Researcher: The target is an HNH domain-containing protein from the Terrabacteria group.

Target sequence: MAKTSKSANRCVYCGSEGPLTVDHVVPISRWREFGVRRMVLDNKSNRVWACLPCNHAKGSMSPQEWFERHPDYRERFLKEAKYLSDTVKRIAGLL

Starting antibody Fv, numbered sequentially along each chain: VH: QVQLVQSGAEVKKPGASVKVSCKASGYTFDEGVINWMRQAPGQGLEWMGWIDTYDGDTTYADKFQGRVTFTLDTSISTAYMELSRLRSDDTAVYYCARYVLTSDKRLDEKWGQGTLVTVSS VL: DVVMTQSPLSLPVTLGQPASISCRSSQSLLFPHGKSLLHWYLQKPGQSPQLLIYLASNRAWGVPDRFSGSGSGTDFTLKISRVEAEDVGVYYCMQVLPGSSTFGQGTKLEIK

Folding the sequences together gives this model.
Amino acid sequence: MAKTSKSANRCVYCGSEGPLTVDHVVPISRWREFGVRRMVLDNKSNRVWACLPCNHAKGSMSPQEWFERHPDYRERFLKEAKYLSDTVKRIAGLL
Amino acid sequence: QVQLVQSGAEVKKPGASVKVSCKASGYTFDEGVINWMRQAPGQGLEWMGWIDTYDGDTTYADKFQGRVTFTLDTSISTAYMELSRLRSDDTAVYYCARYVLTSDKRLDEKWGQGTLVTVSS
Amino acid sequence: DVVMTQSPLSLPVTLGQPASISCRSSQSLLFPHGKSLLHWYLQKPGQSPQLLIYLASNRAWGVPDRFSGSGSGTDFTLKISRVEAEDVGVYYCMQVLPGSSTFGQGTKLEIK
Repeated sequence: MAKTSKSANRCVYCGSEGPLTVDHVVPISRWREFGVRRMVLDNKSNRVWACLPCNHAKGSMSPQEWFERHPDYRERFLKEAKYLSDTVKRIAGLL
Repeated sequence: QVQLVQSGAEVKKPGASVKVSCKASGYTFDEGVINWMRQAPGQGLEWMGWIDTYDGDTTYADKFQGRVTFTLDTSISTAYMELSRLRSDDTAVYYCARYVLTSDKRLDEKWGQGTLVTVSS
Repeated sequence: DVVMTQSPLSLPVTLGQPASISCRSSQSLLFPHGKSLLHWYLQKPGQSPQLLIYLASNRAWGVPDRFSGSGSGTDFTLKISRVEAEDVGVYYCMQVLPGSSTFGQGTKLEIK
């Protein structure tokens, strides 16, 4: 079973407990905008677990747009999100 | 298209157990939780708990703690709910449900068709 | 447990008229981002429930824009701007706080 970034049963962004949903860090729907093939984003190396409110609020924002609105979520994300690809990290402005 | 198909109706005696299955069709079985609900005839909906399909973590409503167990068989994309020490007031339709997010992050929720469990002496 | 109280429990409505259903929570459902952890469901006769509104105010996929949700914290309202025949059924609110969830008692909407 391939590893993913789900390690703590808490939202990767806000840290809340509860049922989690999958968020694609770089939104798949905007794959053309980021200059990659869709399959690069529709991939376990682009998945994190977030609560429904964060997933909904993030919507199709880029990670950069999202973290500009929520710098505290970026701090937690950097600690908790594991196994993201270098491609995803680069697009997210984390490399 | 995600669909949830549940096992068929059951008739049980008080004191027995019942195990209801909920089979997901679709690629993304391990990407969220499955909630379990029930509805007694002519009554409202009641939440029983959820199971995380990725790691099997569970949360049970206090009313059912100690009597209900949720399990998974990920090889066949199926979740199970087992309720033990059945009583007549456990007669209900049992539902499974899960969130489905569209590509634009609008939420849908798919529900199974329901499984009638009748408990009678 | 968080208690969810709906009002009214029975709602006869004339076709084409507006309808309003209230849901009150015994505890705040507020969550970060100003969202409240409250969903609305419709169960049409003989069917499984279907999600209408999530996080208090967002229409689920495929739900017509005559349905709207409002409210925050403890007091929530579902509105139907013009009731149609297919809107008949029982409406439930549901709180979805971490740790537990609770449905309201249901509001039966009927055409009079």

Modeller: Every structure and outcome here is a computed prediction, not an assay result.

Researcher: With H: and L: marking the antibody's heavy and light chains, and target residues unprefixed, the first round changes L:leucine 55 to isoleucine. This CDR-L2 leucine rests against Leu52, Pro53 and His56. With only that difference, would predicted binding stay the same?

Modeller: No, it would fall sharply. No reliable binding pose emerges. Isoleucine branches closer to the backbone, which may fit this patch poorly.

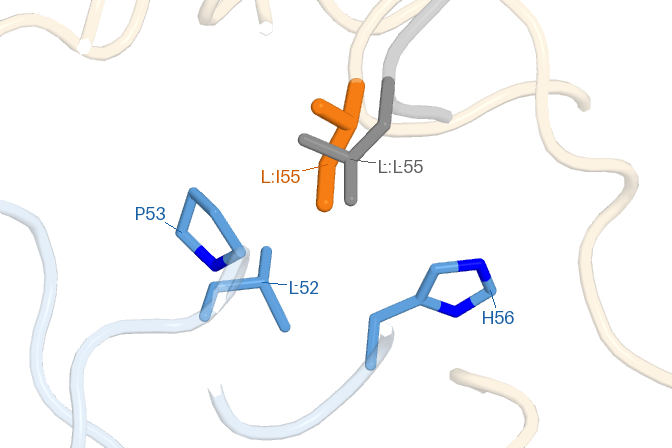
L:leucine 55 to isoleucine beside Leu52, Pro53 and His56, with the old side chain gray, the new orange and target residues blue. Throughout, dashed lines are the polar contacts of just the one model drawn; the description keeps to bonds found in a majority of the models.

Researcher: In CDR-H3, H:Lys105 salt-bridges Asp23, hydrogen-bonds to Asn55 and touches Gly59. Is modelled binding stronger or weaker with H:lysine 105 to histidine?

Modeller: Much weaker, and the antibody cannot be placed with confidence. Histidine, shorter and mostly neutral, probably cannot replace the charge pairing with Asp23.

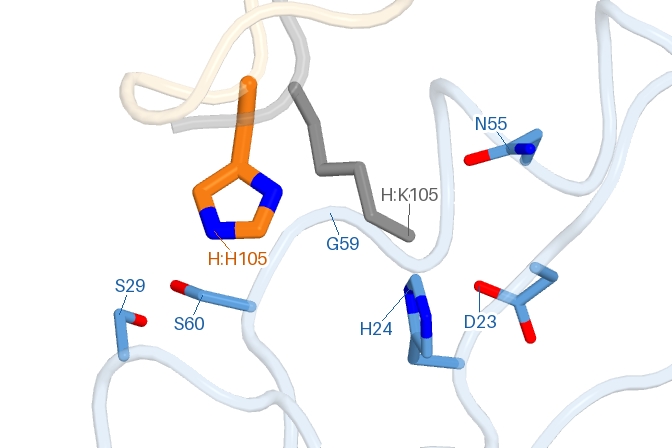
H:lysine 105 to histidine, with Asp23, Asn55 and Gly59.

Researcher: Nearby, H:Ser103 only grazes Ser29. True or false: H:serine 103 to glutamate weakens predicted binding.

Modeller: False, it is predicted to strengthen, and this variant becomes the parent for further mutations. Glutamate lies against Ile28 and forms a salt bridge with Arg38, so its length and charge both seem useful.

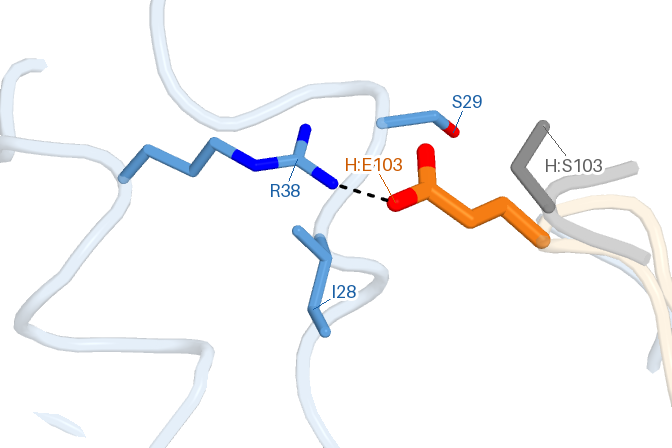
H:serine 103 to glutamate, with Ile28, Ser29 and Arg38.

Researcher: L:Pro98 in CDR-L3 contacts Glu17. Is L:proline 98 to serine expected to enhance or reduce affinity?

Modeller: It is expected to reduce it. Serine still meets Glu17, and H:Asp30 gains Met1, so the contacts don't explain the loss. Proline's rigidity may help shape the loop.

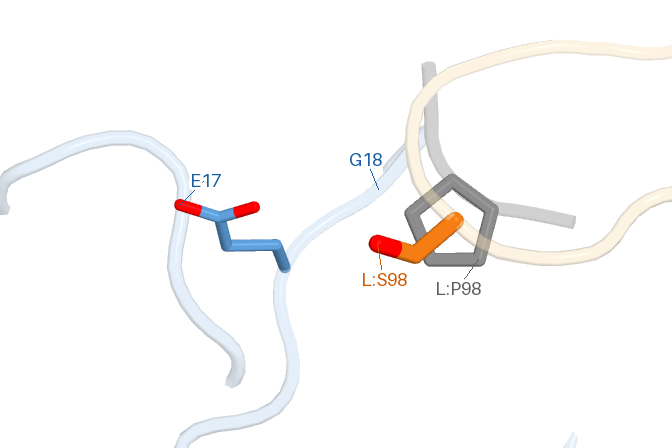
L:proline 98 to serine, with Glu17 and Gly18.

Researcher: H:Asp55 in CDR-H2 salt-bridges Lys6. How would you describe the predicted impact of H:aspartate 55 to glycine?

Modeller: Negligible, most likely, so the parent stays. Glycine makes no lasting contact, and the heavy chain loses packing at Pro19 and Val22 while gaining some at Trp49 and Thr21. These changes may cancel out.

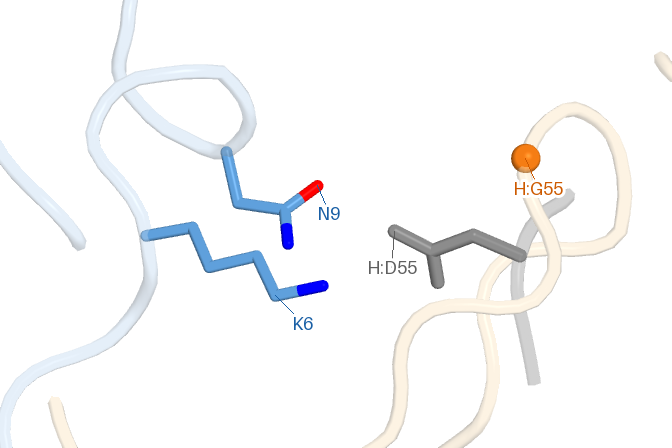
H:aspartate 55 to glycine, with Lys6 and Asn9.

Researcher: H:Glu31 in CDR-H1 lies against Val22 and Arg47, salt-bridging the latter. If H:glutamate 31 to aspartate were the only change, would computed binding hold steady?

Modeller: No, it would decrease. The bridge and Val22 contact survive, but packing against Arg47 goes, H:Tyr54 leaves Trp49, and Pro19 shifts from heavy chain to light. Glutamate's extra methylene seems to matter beyond its charge.

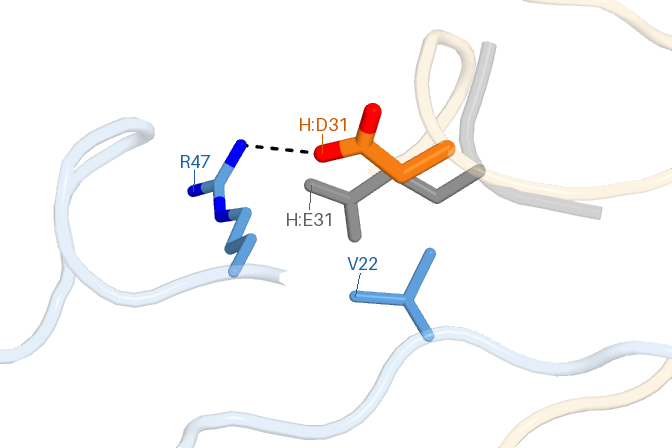
H:glutamate 31 to aspartate, with Val22 and Arg47.

Researcher: L:Asn58 in CDR-L2 touches and hydrogen-bonds to His56. Is the prediction for L:asparagine 58 to aspartate stronger or weaker binding?

Modeller: Far weaker. Aspartate only brushes His56, and heavy-chain packing at Pro19 and the H:Asp55 bridge to Lys6 disappear. The site may need a neutral amide, which can donate a hydrogen bond as a carboxylate cannot.

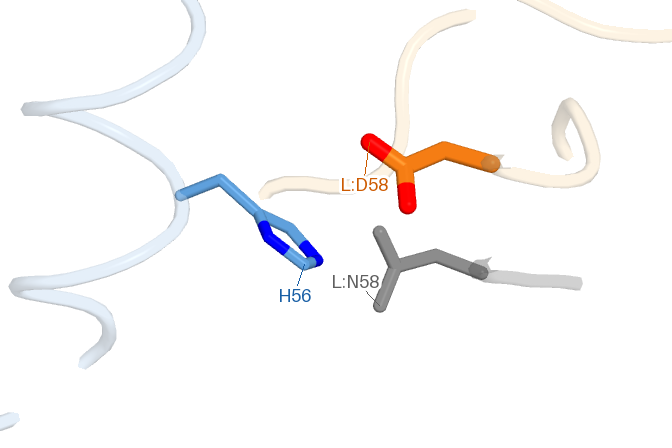
L:asparagine 58 to aspartate, with His56.

Researcher: H:Asp30 in CDR-H1 scarcely reaches Trp49. True or false: H:aspartate 30 to isoleucine gives a weaker predicted binder.

Modeller: True, by a wide margin. Isoleucine meets Met1 and H:Tyr99 gains Thr21, but H:Tyr54 and H:Asp55 lose Lys6. With Lys44 nearby, an acid may suit this spot better than a hydrophobic group.

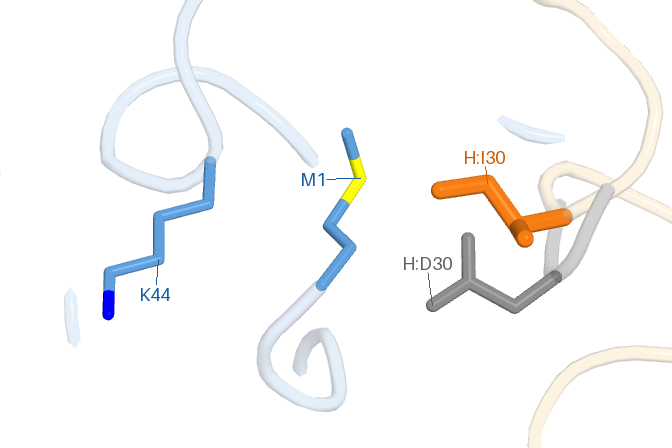
H:aspartate 30 to isoleucine, with Met1 and Lys44.

Researcher: At that same position on the edge of Trp49, is H:aspartate 30 to leucine expected to raise or lower affinity?

Modeller: It is expected to lower it greatly, with no dependable pose. Two differently branched side chains both fare badly, which suggests that the problem is trading charge for hydrocarbon.

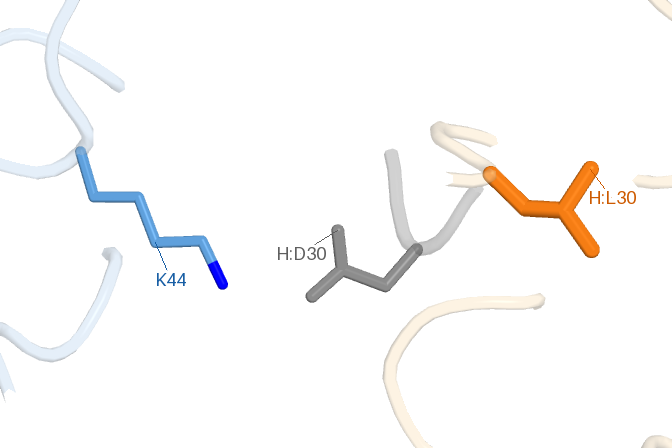
H:aspartate 30 to leucine, laid onto the parent's pose, with Lys44.

Researcher: H:Tyr99 in CDR-H3 sits against Leu52. What is the modelled effect of H:tyrosine 99 to histidine?

Modeller: Negative, most likely. Histidine only skims Thr21 and Leu52, probably because its smaller ring fills the space less well.

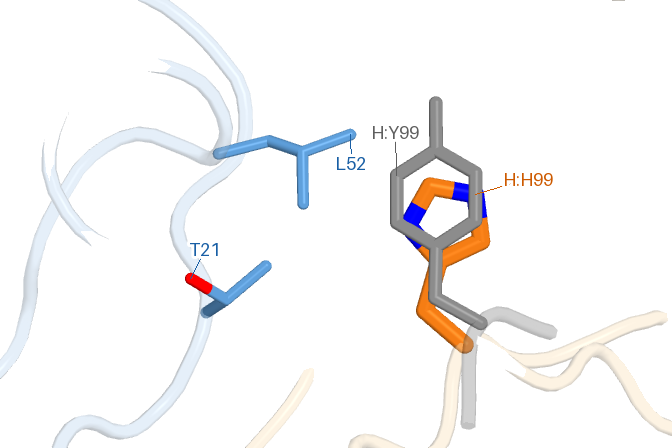
H:tyrosine 99 to histidine, with Thr21 and Leu52.

Researcher: The framework residue L:Tyr54 leans on His56 and hydrogen-bonds to it. Would L:tyrosine 54 to threonine alone leave predicted binding unchanged?

Modeller: No, it would drop steeply. Threonine holds no stable contact, and L:Leu55 loses Leu52 as several heavy-chain contacts rearrange. Threonine is presumably too short to reach His56.

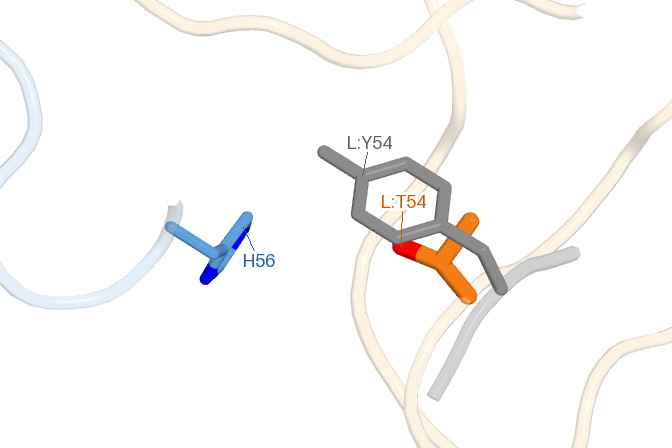
L:tyrosine 54 to threonine, with His56.

Researcher: This round returns to the ring against Leu52, with H:tyrosine 99 to phenylalanine. Is computed binding stronger or weaker?

Modeller: Much weaker. Phenylalanine has no persistent contact, H:Leu101 loses Thr21 and H:Tyr54 loses Lys6. Together with histidine, this suggests that both tyrosine's size and its polar tip matter, though no hydrogen bond to the target explains the hydroxyl's role.

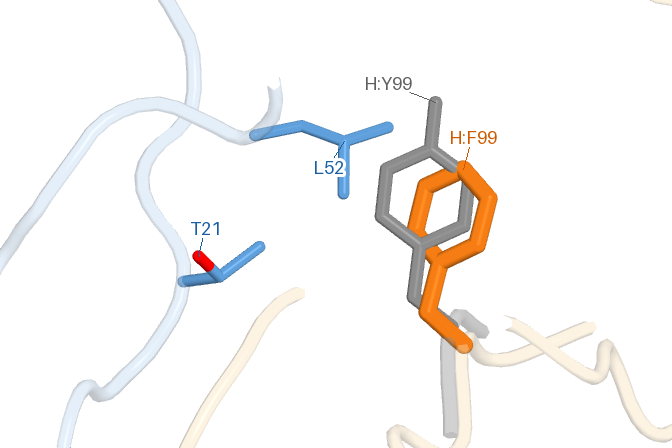
H:tyrosine 99 to phenylalanine, with Thr21 and Leu52.

Researcher: H:Asp57 in CDR-H2 hydrogen-bonds to Asn9. True or false: H:aspartate 57 to glycine weakens modelled binding.

Modeller: False, it is modelled as stronger and becomes the parent, keeping H:Glu103. Glycine has no steady partner, and H:Val33 and H:Trp50 leave Pro19. However, H:Glu31 hydrogen-bonds to Thr4, H:Tyr54 bonds to that residue's backbone, and H:Tyr99 gains Thr21. Removing the side chain may let the heavy chain settle more favorably.

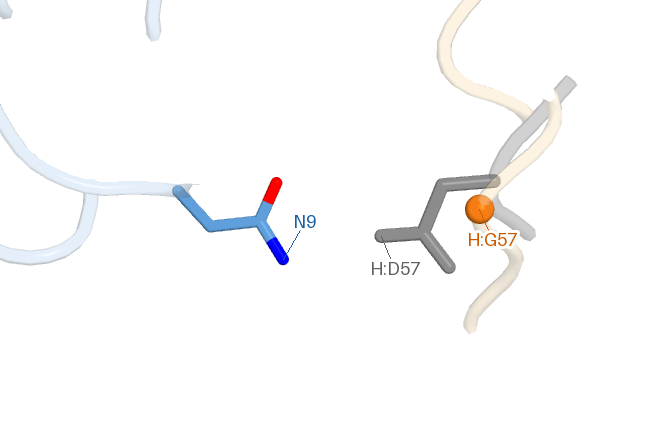
H:aspartate 57 to glycine, with Asn9.

Researcher: H:Glu103 contacts Ile28 and pairs with Arg38. Should we expect H:glutamate 103 to glycine to enhance or reduce affinity?

Modeller: Expect a large reduction. Glycine merely grazes Ser29, and although H:Leu101 gains Asn55, other contacts with Thr4, Lys6 and Asn55 go. Losing the Arg38 bridge and Ile28 packing is the likely cause.

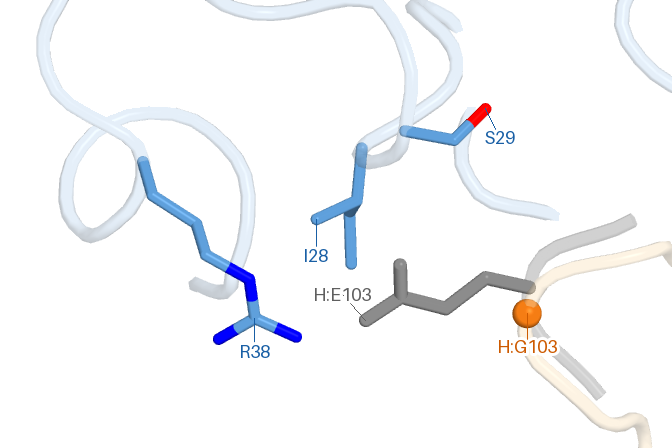
H:glutamate 103 to glycine, with Ile28, Ser29 and Arg38.

Researcher: H:Asp55 still salt-bridges Lys6. What impact is predicted for H:aspartate 55 to asparagine?

Modeller: Probably a negative one. Asparagine just brushes Asn9, and the H:Asp52 bridge to Lys6 and the hydrogen bonds to Thr4 also vanish. Since glycine is tolerated here in the earlier parent, these wider losses may matter more than the charge itself.

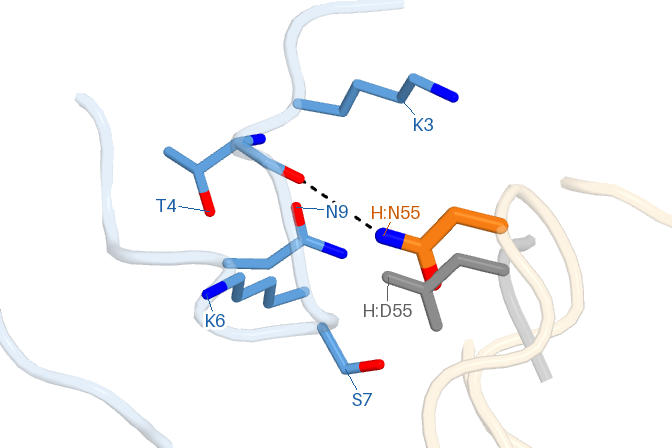
H:aspartate 55 to asparagine, with Thr4, Lys6 and Asn9.

Researcher: In the same loop, H:Asp52 also pairs with Lys6. If H:aspartate 52 to asparagine were the only difference, would predicted binding remain the same?

Modeller: Yes, about the same, and the parent is kept. Asparagine hydrogen-bonds to Ser7 and nestles against it and Trp49, while H:Trp50 and H:Asp55 also engage Ser7. That may offset losing the bridge and contacts with Thr4 and Val22.

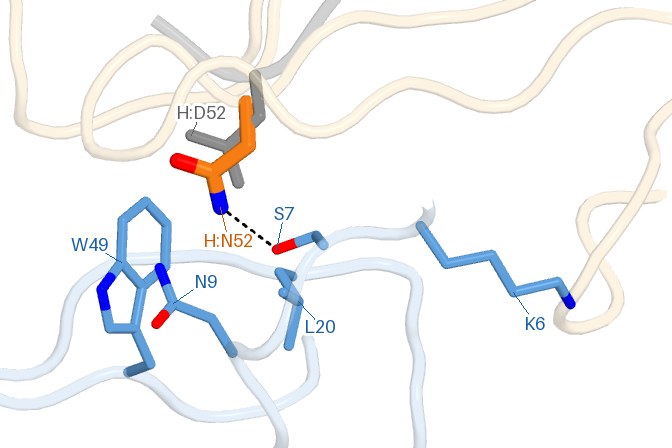
H:aspartate 52 to asparagine, with Lys6, Ser7 and Trp49.

Researcher: H:glutamate 103 to serine restores the starting residue at the position touching Ile28 and Arg38. Is modelled binding stronger or weaker?

Modeller: Far weaker. Serine again hardly meets Ser29, and H:Lys105 loses its packing against Asn55, though L:Pro98 gains Gly18. Like glycine, serine apparently lacks the reach and charge this site favors.

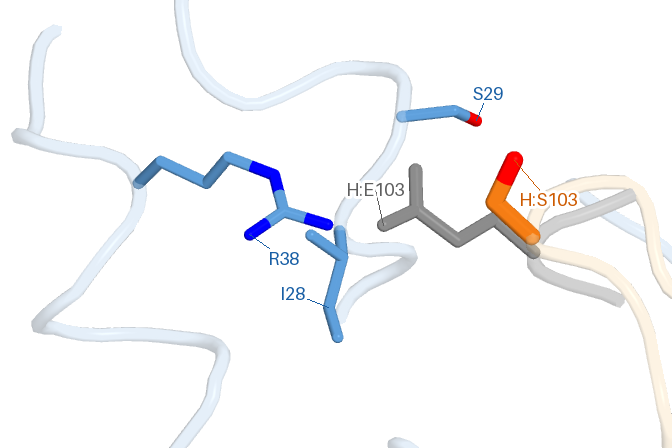
H:glutamate 103 to serine, with Ile28, Ser29 and Arg38.

Researcher: Which design is best overall?

Modeller: The one combining H:serine 103 to glutamate with H:aspartate 57 to glycine. It is predicted to bind far better than the start, with moderate confidence in its interface.

Its sequence: VH: QVQLVQSGAEVKKPGASVKVSCKASGYTFDEGVINWMRQAPGQGLEWMGWIDTYDGGTTYADKFQGRVTFTLDTSISTAYMELSRLRSDDTAVYYCARYVLTEDKRLDEKWGQGTLVTVSS VL: DVVMTQSPLSLPVTLGQPASISCRSSQSLLFPHGKSLLHWYLQKPGQSPQLLIYLASNRAWGVPDRFSGSGSGTDFTLKISRVEAEDVGVYYCMQVLPGSSTFGQGTKLEIK

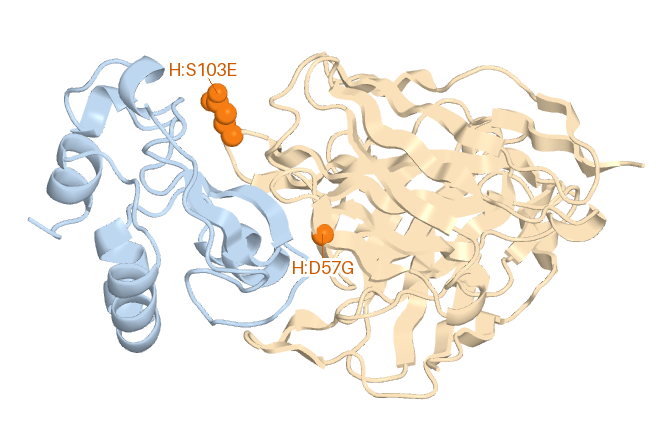
The final complex, with the target pale blue, the binder pale orange and the changed side chains as orange spheres.

Researcher: What does this target want from a binder?

Modeller: The predictions favor long, charged side chains at separate anchors: H:Glu103 for Arg38 and Ile28, H:Lys105 for Asp23 and Asn55, and H:Glu31 for Arg47. They also favor keeping H:Asp30, which salt-bridges Lys44 in the final design. Around Leu52, Pro53 and His56, they prefer tyrosine at H:99 and L:54, leucine at L:55 and a neutral amide at L:58, with proline at L:98 beside Glu17.

CDR-H2 is more forgiving. Glycine is favored over aspartate at H:57, and a bridge to Lys6 seems expendable when other contacts replace it. The predictions argue against shortening the charged anchors, putting hydrophobic residues at H:30, or assuming that similar-looking side chains are interchangeable around Leu52 and His56.